Engineer: The target is the plasmid stabilization protein ParE from the Rhizobium/Agrobacterium group. Its site spans a helix, a strand and nearby loops, and we start with a 64-residue minibinder.

Target: MKRIRLSAGAKAYIKSEAQYLKDRSPAAALRFLDDLNRLKTNLLLFPQMGFSSSELPIPGVLRFVMGDYLVDYETAGDLIEIRAIRHGHQRPPVQPIDDDFDYEDDNSR

Starting binder: SDSLFEKLLPESDREQFRLMVKQYKENKDDPEEAKFQKQILGQFLIARADKDEAEAILDEVYSQ

The predicted pose of the binder on its target:
């Protein structure tokens, strides 16, 4: 019987991203959470729906592109673990003022 | 039918693809779910399509 588990890092990212979206667009936050539910449901149906990435050449670890997000997950027996979620591109400024400093993310991770 | 896209895949991936197509068709009346299912189908095809099989299909189509 397959099960979904989120890593501590994935849980933390989800909470942070949902709050970031909610502060700017509650509708976008709801869509993000709805997509996460769809992700979990479909991973149980189709554990092999992702692809192998040269950034994570680990047997059993696949990547799925969920909108603007990269989802890395591992399949091992009956367990599917969502290892990491991150934005695929540097987040565009929502306001043109210096509101928050974001670290460089993604391209070579 | 969707058999042309299926033939782009190695035989070992075709059953999984059929199940994904079935899931898409069962949810086509829900636009958000259908959109998500298309992302699954597209990424599965791109990741696993066999170049040699794609060339064979194109050659067969054009060499009637």
């Amino acid at each position: 019987m397959k099960r979904i588990r989120l890593s501590a890092g994935a849980k933390a990212y989800i909470k942070s991203e949902a709050q970031y979206l909610k502060d700017r667009s509650p509708a976008a936050a709801l869509r993000f959470l709805d997509d996460l539910n769809r992700l979990k449901t479909n991973l149980l149906l189709f554990p092999q729906m992702g692809f192998s990435s040269s950034e994570l050449p680990i047997p059993g670890v696949l990547r799925f592109v969920m909108g603007d997000y990269l989802v890395d997950y591992e399949t091992a027996g009956d367990l599917i673990e969502i290892r990491a979620i991150r934005h695929g591109h540097q987040r565009p400024p929502v306001q043109p003022i210096d509101d928050d400093f974001d670290y460089e993310d993604d391209n070579s991770r | 039918s969707d058999s042309l896209f299926e033939k782009l895949l190695p035989e070992s991936d075709r059953e999984q693809f059929r199940l994904m197509v079935k899931q898409y068709k069962e949810n086509k009346d829900d636009p958000e779910e259908a959109k998500f299912q298309k992302q699954i189908l597209g990424q599965f095809l791109i990741a696993r399509a066999d170049k040699d099989e794609a060339e064979a299909i194109l050659d067969e189509v054009y060499s009637q």

Analyst: The binder's third helix lies across target Arg38, Asn42, Met49 and Phe64, while its second helix meets target Phe46 and Met49. All structures and binding effects here are computed predictions, not measurements.

Engineer: Binder Glu32, in the third helix, grazes target Arg38. Tell me whether Glu32Gln affects binding.

Analyst: It isn't predicted to. Glutamine grazes the same arginine, suggesting that the negative charge contributes little. The starting design remains the running best.

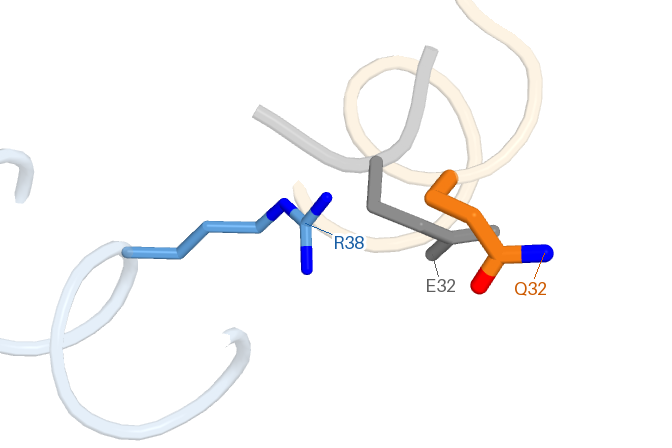
Glu32Gln beside target Arg38, with the old side chain gray, the new one orange and the target blue. Dashes in these pictures mark polar contacts in a single prediction; the description keeps to bonds found in a majority of the models.

Engineer: In the binder's second helix, Met20 rests against target Phe46 and Met49. In its third, Arg48 hydrogen-bonds to the backbone of target Gln48 and Gly50. Is binding lower or higher after Met20Arg+Arg48Trp?

Analyst: Much lower, by prediction, with no reliable placement of the binder. Putting charge against a hydrophobic patch could hurt, as could removing arginine's hydrogen bonds, but this mutant can't separate them.

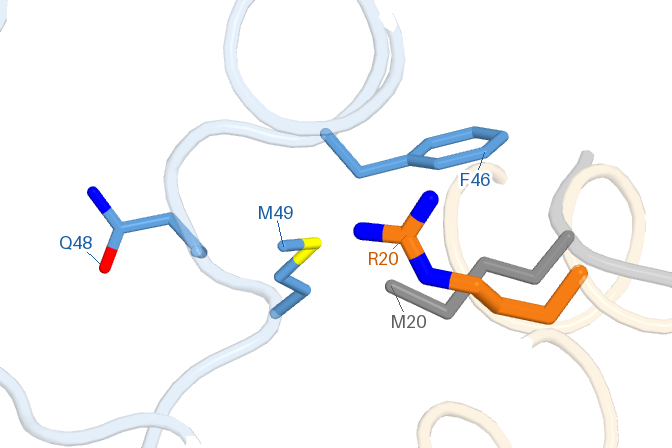
Met20Arg laid onto the earlier pose, near target Phe46, Gln48 and Met49.

Engineer: Gln43, in the binder's third helix, touches target Phe64 and Val65 and hydrogen-bonds to the latter's backbone. Should I worry about Gln43Val?

Analyst: Yes, binding is predicted to worsen sharply, and the bound arrangement becomes uncertain. Valine's side chain cannot hydrogen-bond, so a link to the target strand is probably lost.

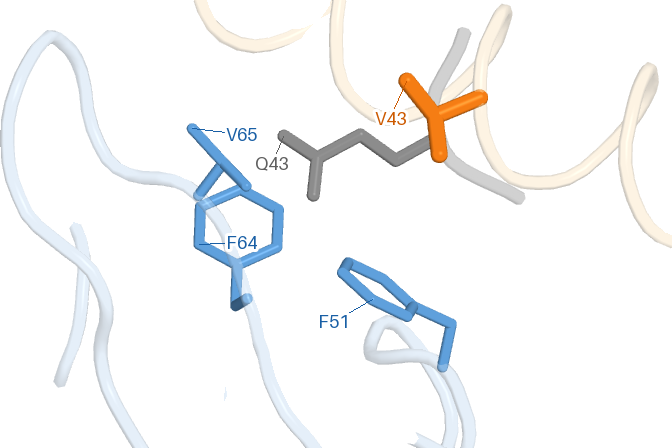
Gln43Val laid onto the earlier pose, near target Phe51, Phe64 and Val65.

Engineer: Back to binder Glu32, at the fringe of target Arg38. What's the likely effect of Glu32Val?

Analyst: Likely no real change in predicted binding, so it isn't kept. Valine settles against the arginine and the binder shifts, but the closer contact brings no evident benefit.

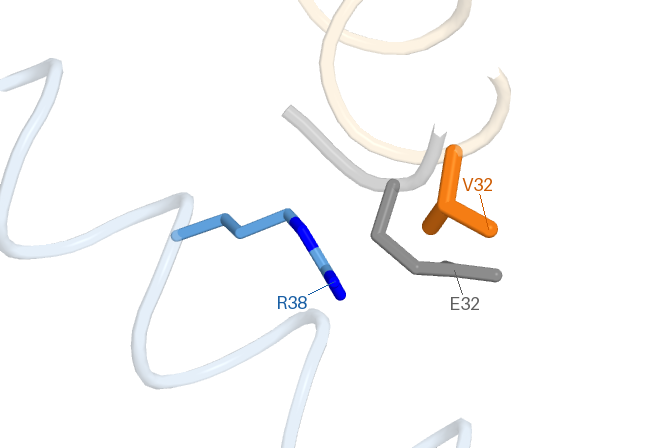
Glu32Val beside target Arg38, with the old binder laid onto the new pose.

Engineer: Binder Ile46, in the third helix, has no consistent contact with the target. Does Ile46Arg make the binder less effective?

Analyst: No, it is predicted to be more effective, and becomes the running best. Arginine finds no steady partner either. Elsewhere, binder Leu19 meets target Phe46, binder Phe36 reaches target Asp35, and binder Gln39 hydrogen-bonds to the backbone of target Gly67. The benefit may therefore be indirect.

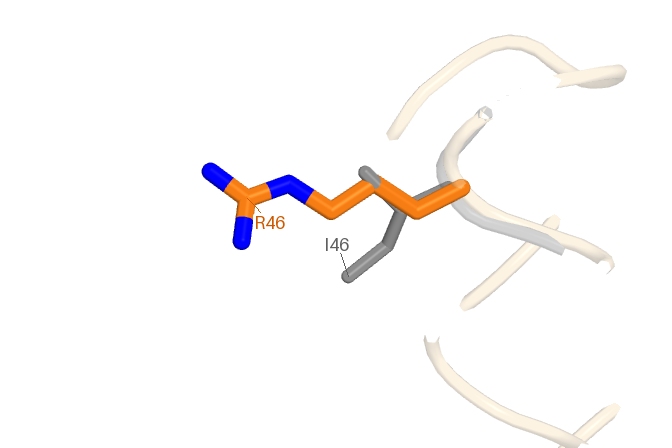
Ile46Arg, with no target residue close enough to be drawn.

Engineer: Gln23, in the binder's second helix, touches target Phe46. Phe36, in its third, nestles among target Asp35, Arg38, Leu39, Asn42, Phe64 and Met66. Tell me whether Gln23Thr+Phe36Leu affects binding.

Analyst: It seems to: modelled binding weakens greatly. Threonine still touches target Phe46, but leucine reaches only target Arg38 and Phe64. Binder Glu33 also loses its packing against that arginine, and binder Gln39 its hydrogen bond. Leucine may underfill the pocket, though either mutation could contribute.

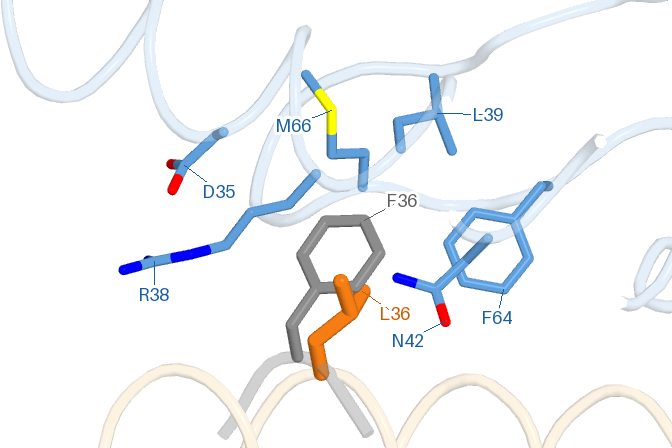
Phe36Leu among target Asp35, Arg38, Leu39, Asn42, Phe64 and Met66.

Engineer: Binder Gln43 lies against target Phe64 and bonds to the backbone of target Val65. Is binding lower or higher after Gln43Phe?

Analyst: Far lower in the prediction, which gives no trustworthy pose. The ring offers more hydrophobic surface, but that apparently cannot replace the amide's hydrogen bond.

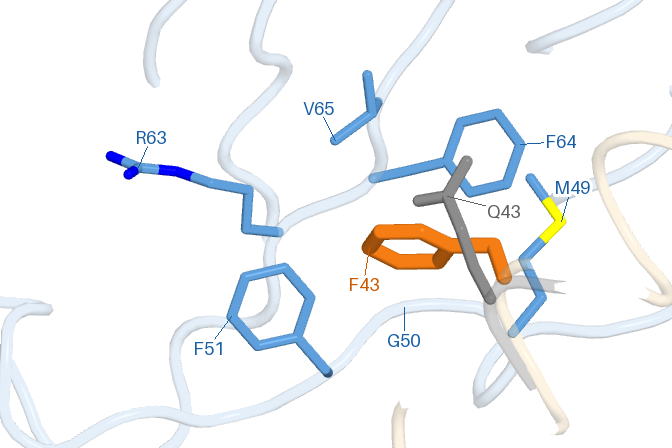
Gln43Phe near target Phe51, Arg63, Phe64 and Val65.

Engineer: Binder Met20 sits against target Phe46 and Met49. I'm worried Met20Phe might wreck binding. Should I be?

Analyst: Yes, a large loss is predicted. Phenylalanine touches the same residues, so the contacts don't explain it. Perhaps flexible methionine fits this patch in a way a rigid ring cannot.

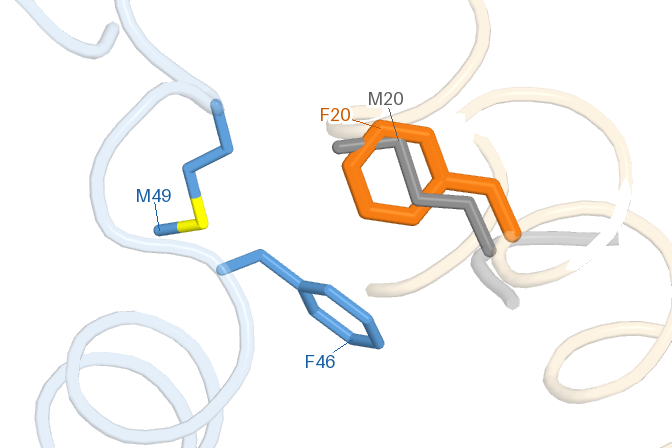
Met20Phe against target Phe46 and Met49.

Engineer: In the binder's third helix, Ile40 contacts target Asn42, Met49 and Phe64, while Ala47 just brushes target Phe51. What's the likely effect of Ile40Val+Ala47Gly?

Analyst: A predicted gain, so both join Ile46Arg in the running best. Valine keeps isoleucine's partners, and glycine has no lasting contact. Binder Gln43 now meets target Phe51, while binder Phe44 touches target Gln48 and forms a backbone-to-backbone hydrogen bond with target Met49. Binder Phe36 lets go of target Asp35. Smaller residues may let the helix settle closer to the loop, but neither mutation can be credited alone.

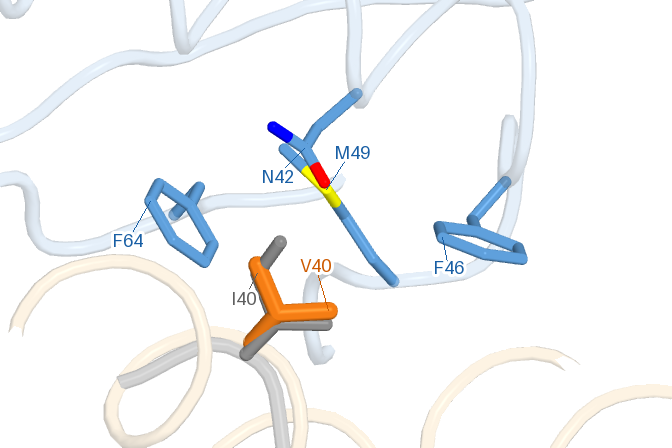
Ile40Val among target Asn42, Phe46, Met49 and Phe64.

Engineer: Leu19, in the binder's second helix, touches target Phe46, and binder Phe36 contacts target Arg38, Leu39, Asn42, Phe64 and Met66. Does Leu19Ile+Phe36Leu make the binder less effective?

Analyst: Yes, far less, as modelled. Isoleucine keeps its partner, but leucine holds only target Arg38 and Asn42, and the hydrogen bonds from binder Gln39 and Phe44 disappear. Both mutants containing Phe36Leu fare badly, which casts suspicion on it without isolating it.

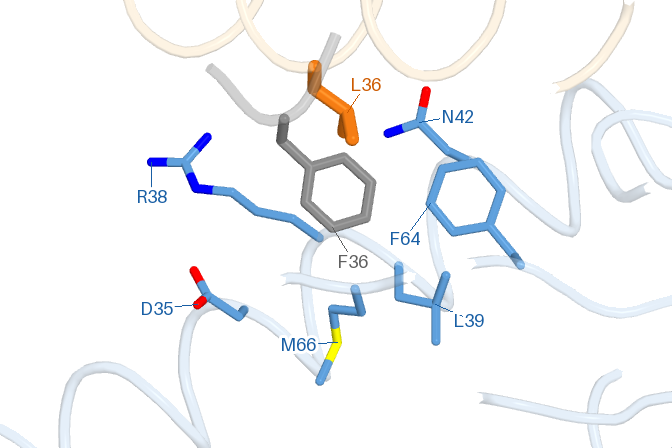
Phe36Leu surrounded by target Asp35, Arg38, Leu39, Asn42, Phe64 and Met66.

Engineer: With binder Met20 on target Phe46 and Met49, and binder Phe36 in that same pocket, tell me whether Met20Trp+Phe36Tyr affects binding.

Analyst: It seems to: predicted binding falls steeply, and no dependable pose emerges. Both side chains grow, so crowding is plausible at either position.

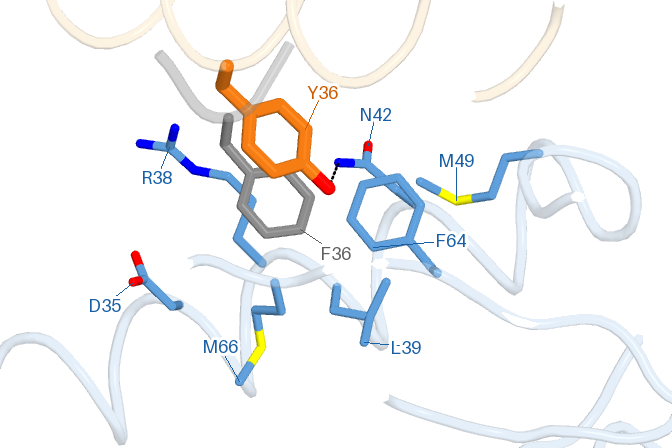
Phe36Tyr near target Arg38, Leu39, Asn42, Phe64 and Met66.

Engineer: Take binder Phe36 alone, between the target's helix and strand. Is binding lower or higher after Phe36Tyr?

Analyst: Lower, by prediction. Tyrosine keeps target Arg38, Asn42 and Phe64 but loses Leu39 and Met66. Binder Phe44 and Arg48 gain loop contacts, while binder Met20, Glu33 and Gln39 each lose some contact. The added hydroxyl may be poorly accommodated at the pocket's hydrophobic end.

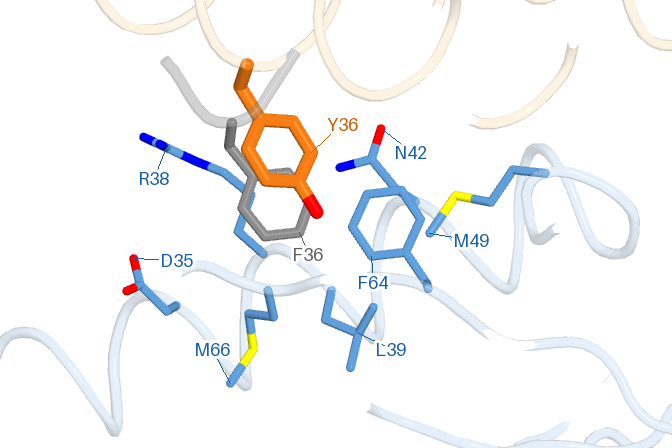
Phe36Tyr among target Asp35, Arg38, Leu39, Asn42, Phe64 and Met66.

Engineer: In the running best, binder Arg46 now leans on target Phe51. Should I worry about Arg46Leu?

Analyst: No, it seems to leave computed binding alone. Leucine also rests on that ring, although binder Leu19 loses target Phe46. A positive charge appears unnecessary here, but with no gain, arginine stays.

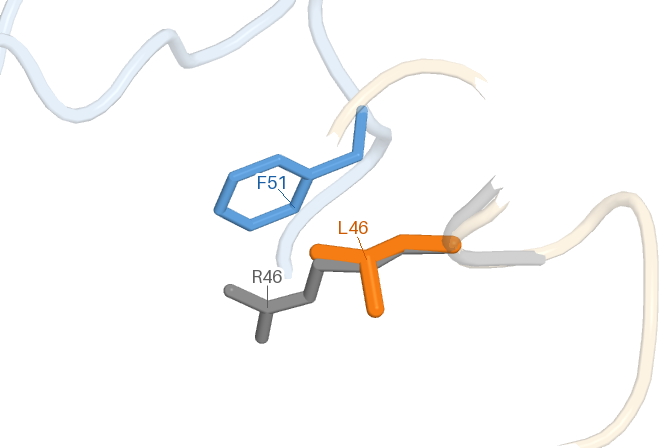
Arg46Leu beside target Phe51.

Engineer: Binder Gln43 currently touches target Phe51, Phe64 and Val65, still bonding to the valine's backbone. What's the likely effect of Gln43Tyr?

Analyst: A large predicted loss. Tyrosine keeps those neighbours but lacks the hydrogen bond, and binder Leu19, Phe36 and Gln39 lose contacts too. As with valine and phenylalanine, the missing amide is a likely cause.

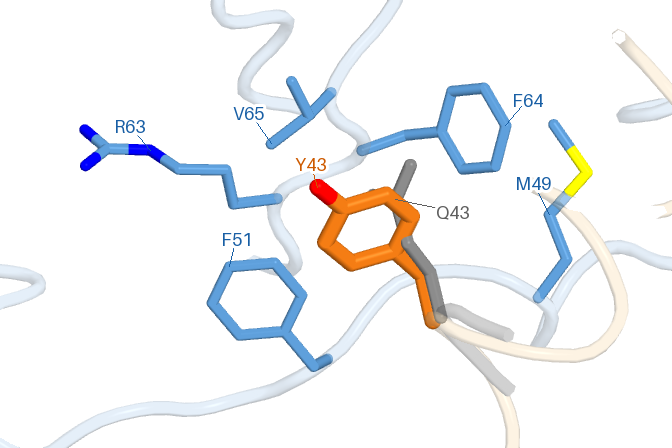
Gln43Tyr near target Phe51, Phe64 and Val65.

Engineer: Binder Phe36 still sits among target Arg38, Leu39, Asn42, Phe64 and Met66. Does Phe36Trp make the binder less effective?

Analyst: No, it is expected to be about equally effective. Tryptophan keeps all those partners and hydrogen-bonds to target Asp35. Binder Gln16 and Arg48 gain contacts, while binder Leu19, Glu33 and Gln39 lose some, so the changes may cancel. The pocket apparently has room for a larger ring, but phenylalanine stays.

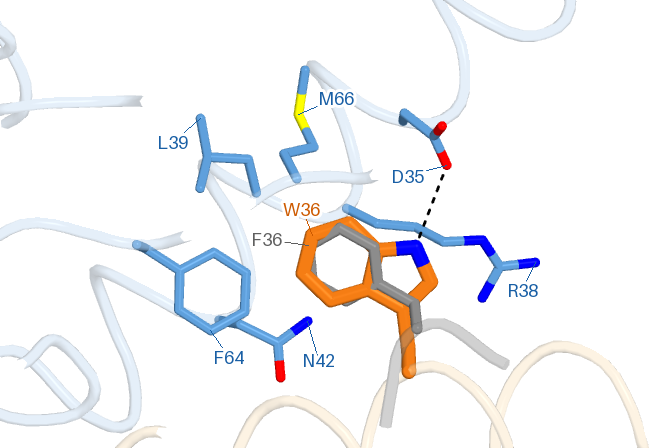
Phe36Trp among target Asp35, Arg38, Leu39, Asn42, Phe64 and Met66.

Engineer: Binder Val40 meets target Asn42, Met49 and Phe64, and binder Arg46 meets target Phe51. Tell me whether Val40Thr+Arg46Ala affects binding.

Analyst: It seems to: modelled binding is much weaker. Threonine loses target Asn42, alanine has no stable partner, and the contacts from binder Leu19 and Gln39 go. A hydroxyl in mostly hydrophobic surroundings could be costly, as could uncovering target Phe51.

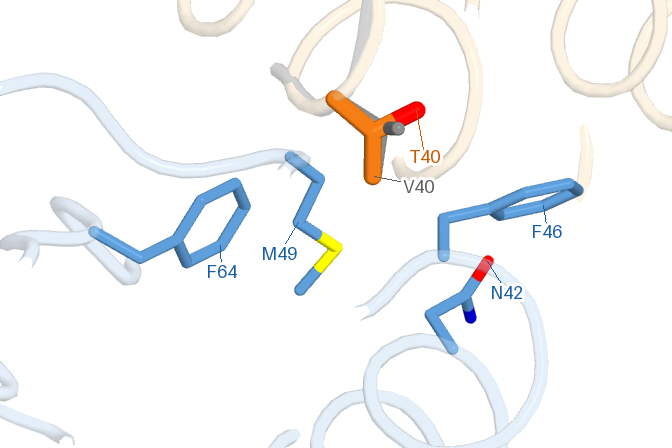
Val40Thr among target Asn42, Phe46, Met49 and Phe64.

Engineer: Binder Gln43 has its contacts with target Phe51, Phe64 and Val65, including the backbone hydrogen bond. Is binding lower or higher after Gln43Asn?

Analyst: Higher, by prediction, making this the running best. Asparagine gives up target Phe51 but keeps the others and the hydrogen bond. Binder Phe36 regains target Asp35, binder Gln39 meets target Met66, and binder Arg48 bonds to the backbone of target Gly50, though binder Phe44 leaves target Gln48. The shorter amide may draw the helix closer while preserving its link to the strand.

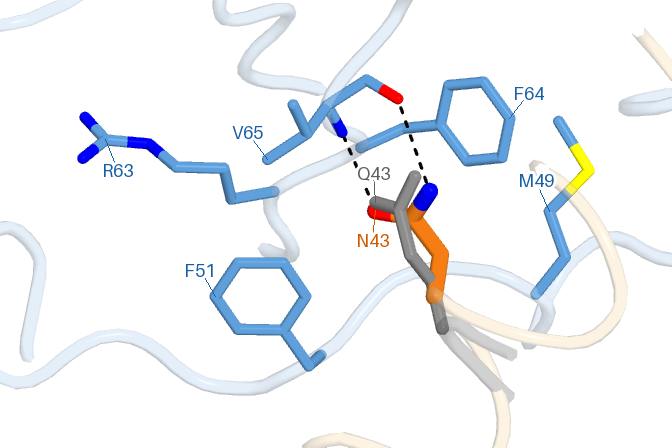
Gln43Asn near target Phe51, Phe64 and Val65.

Engineer: Binder Arg48 hydrogen-bonds to the backbone of target Gln48 and Gly50. I'm worried Arg48Tyr might wreck binding. Should I be?

Analyst: Yes, binding is predicted to worsen, so arginine stays. Tyrosine makes no persistent contact, probably because it cannot match arginine's flexible reach and several hydrogen-bond donors.

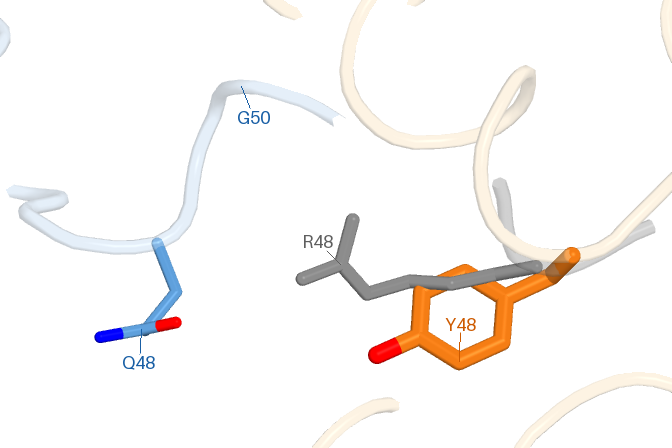
Arg48Tyr near target Gln48 and Gly50.

Engineer: Which design comes out best overall?

Analyst: The one carrying Ile40Val+Gln43Asn+Ile46Arg+Ala47Gly. It is predicted to bind far better than the start, with a confidently modelled interface.

Final binder: SDSLFEKLLPESDREQFRLMVKQYKENKDDPEEAKFQKQVLGNFLRGRADKDEAEAILDEVYSQ

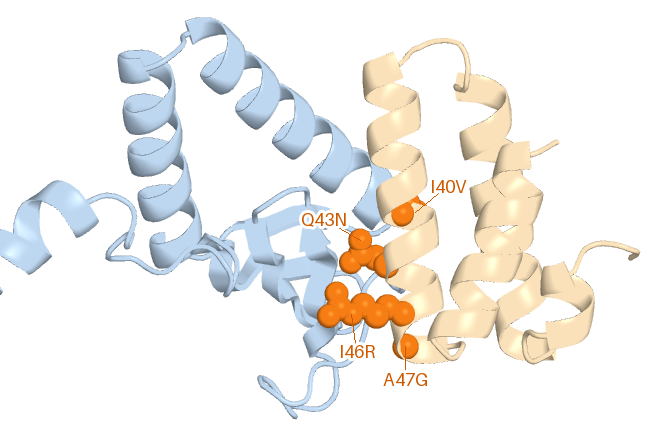
The final complex, with the target pale blue, the binder pale orange and side chains that differ from the start as orange spheres.

Engineer: So what does this target want from a binder?

Analyst: The predictions favor a closely fitted hydrophobic centre flanked by hydrogen bonds to the target's backbone. At binder position 36, phenylalanine or tryptophan spans the pocket between the target's helix and strand. At 20, methionine suits target Phe46 and Met49. At 40, valine fits against target Met49 and Phe64, though its advantage is seen only together with glycine at 47.

For the hydrogen bonds, they favor an amide at binder position 43, preferably asparagine, facing target Val65, and arginine at binder position 48, facing target Gln48 and Gly50. At binder position 46, arginine and leucine serve about equally beside target Phe51, while position 32 tolerates both replacements tried.

They disfavor valine or aromatic rings at binder position 43, phenylalanine at 20, and tyrosine at 36 or 48. Leucine at 36, arginine or tryptophan at 20, threonine at 40 and alanine at 46 also look risky, although each appears only alongside another mutation.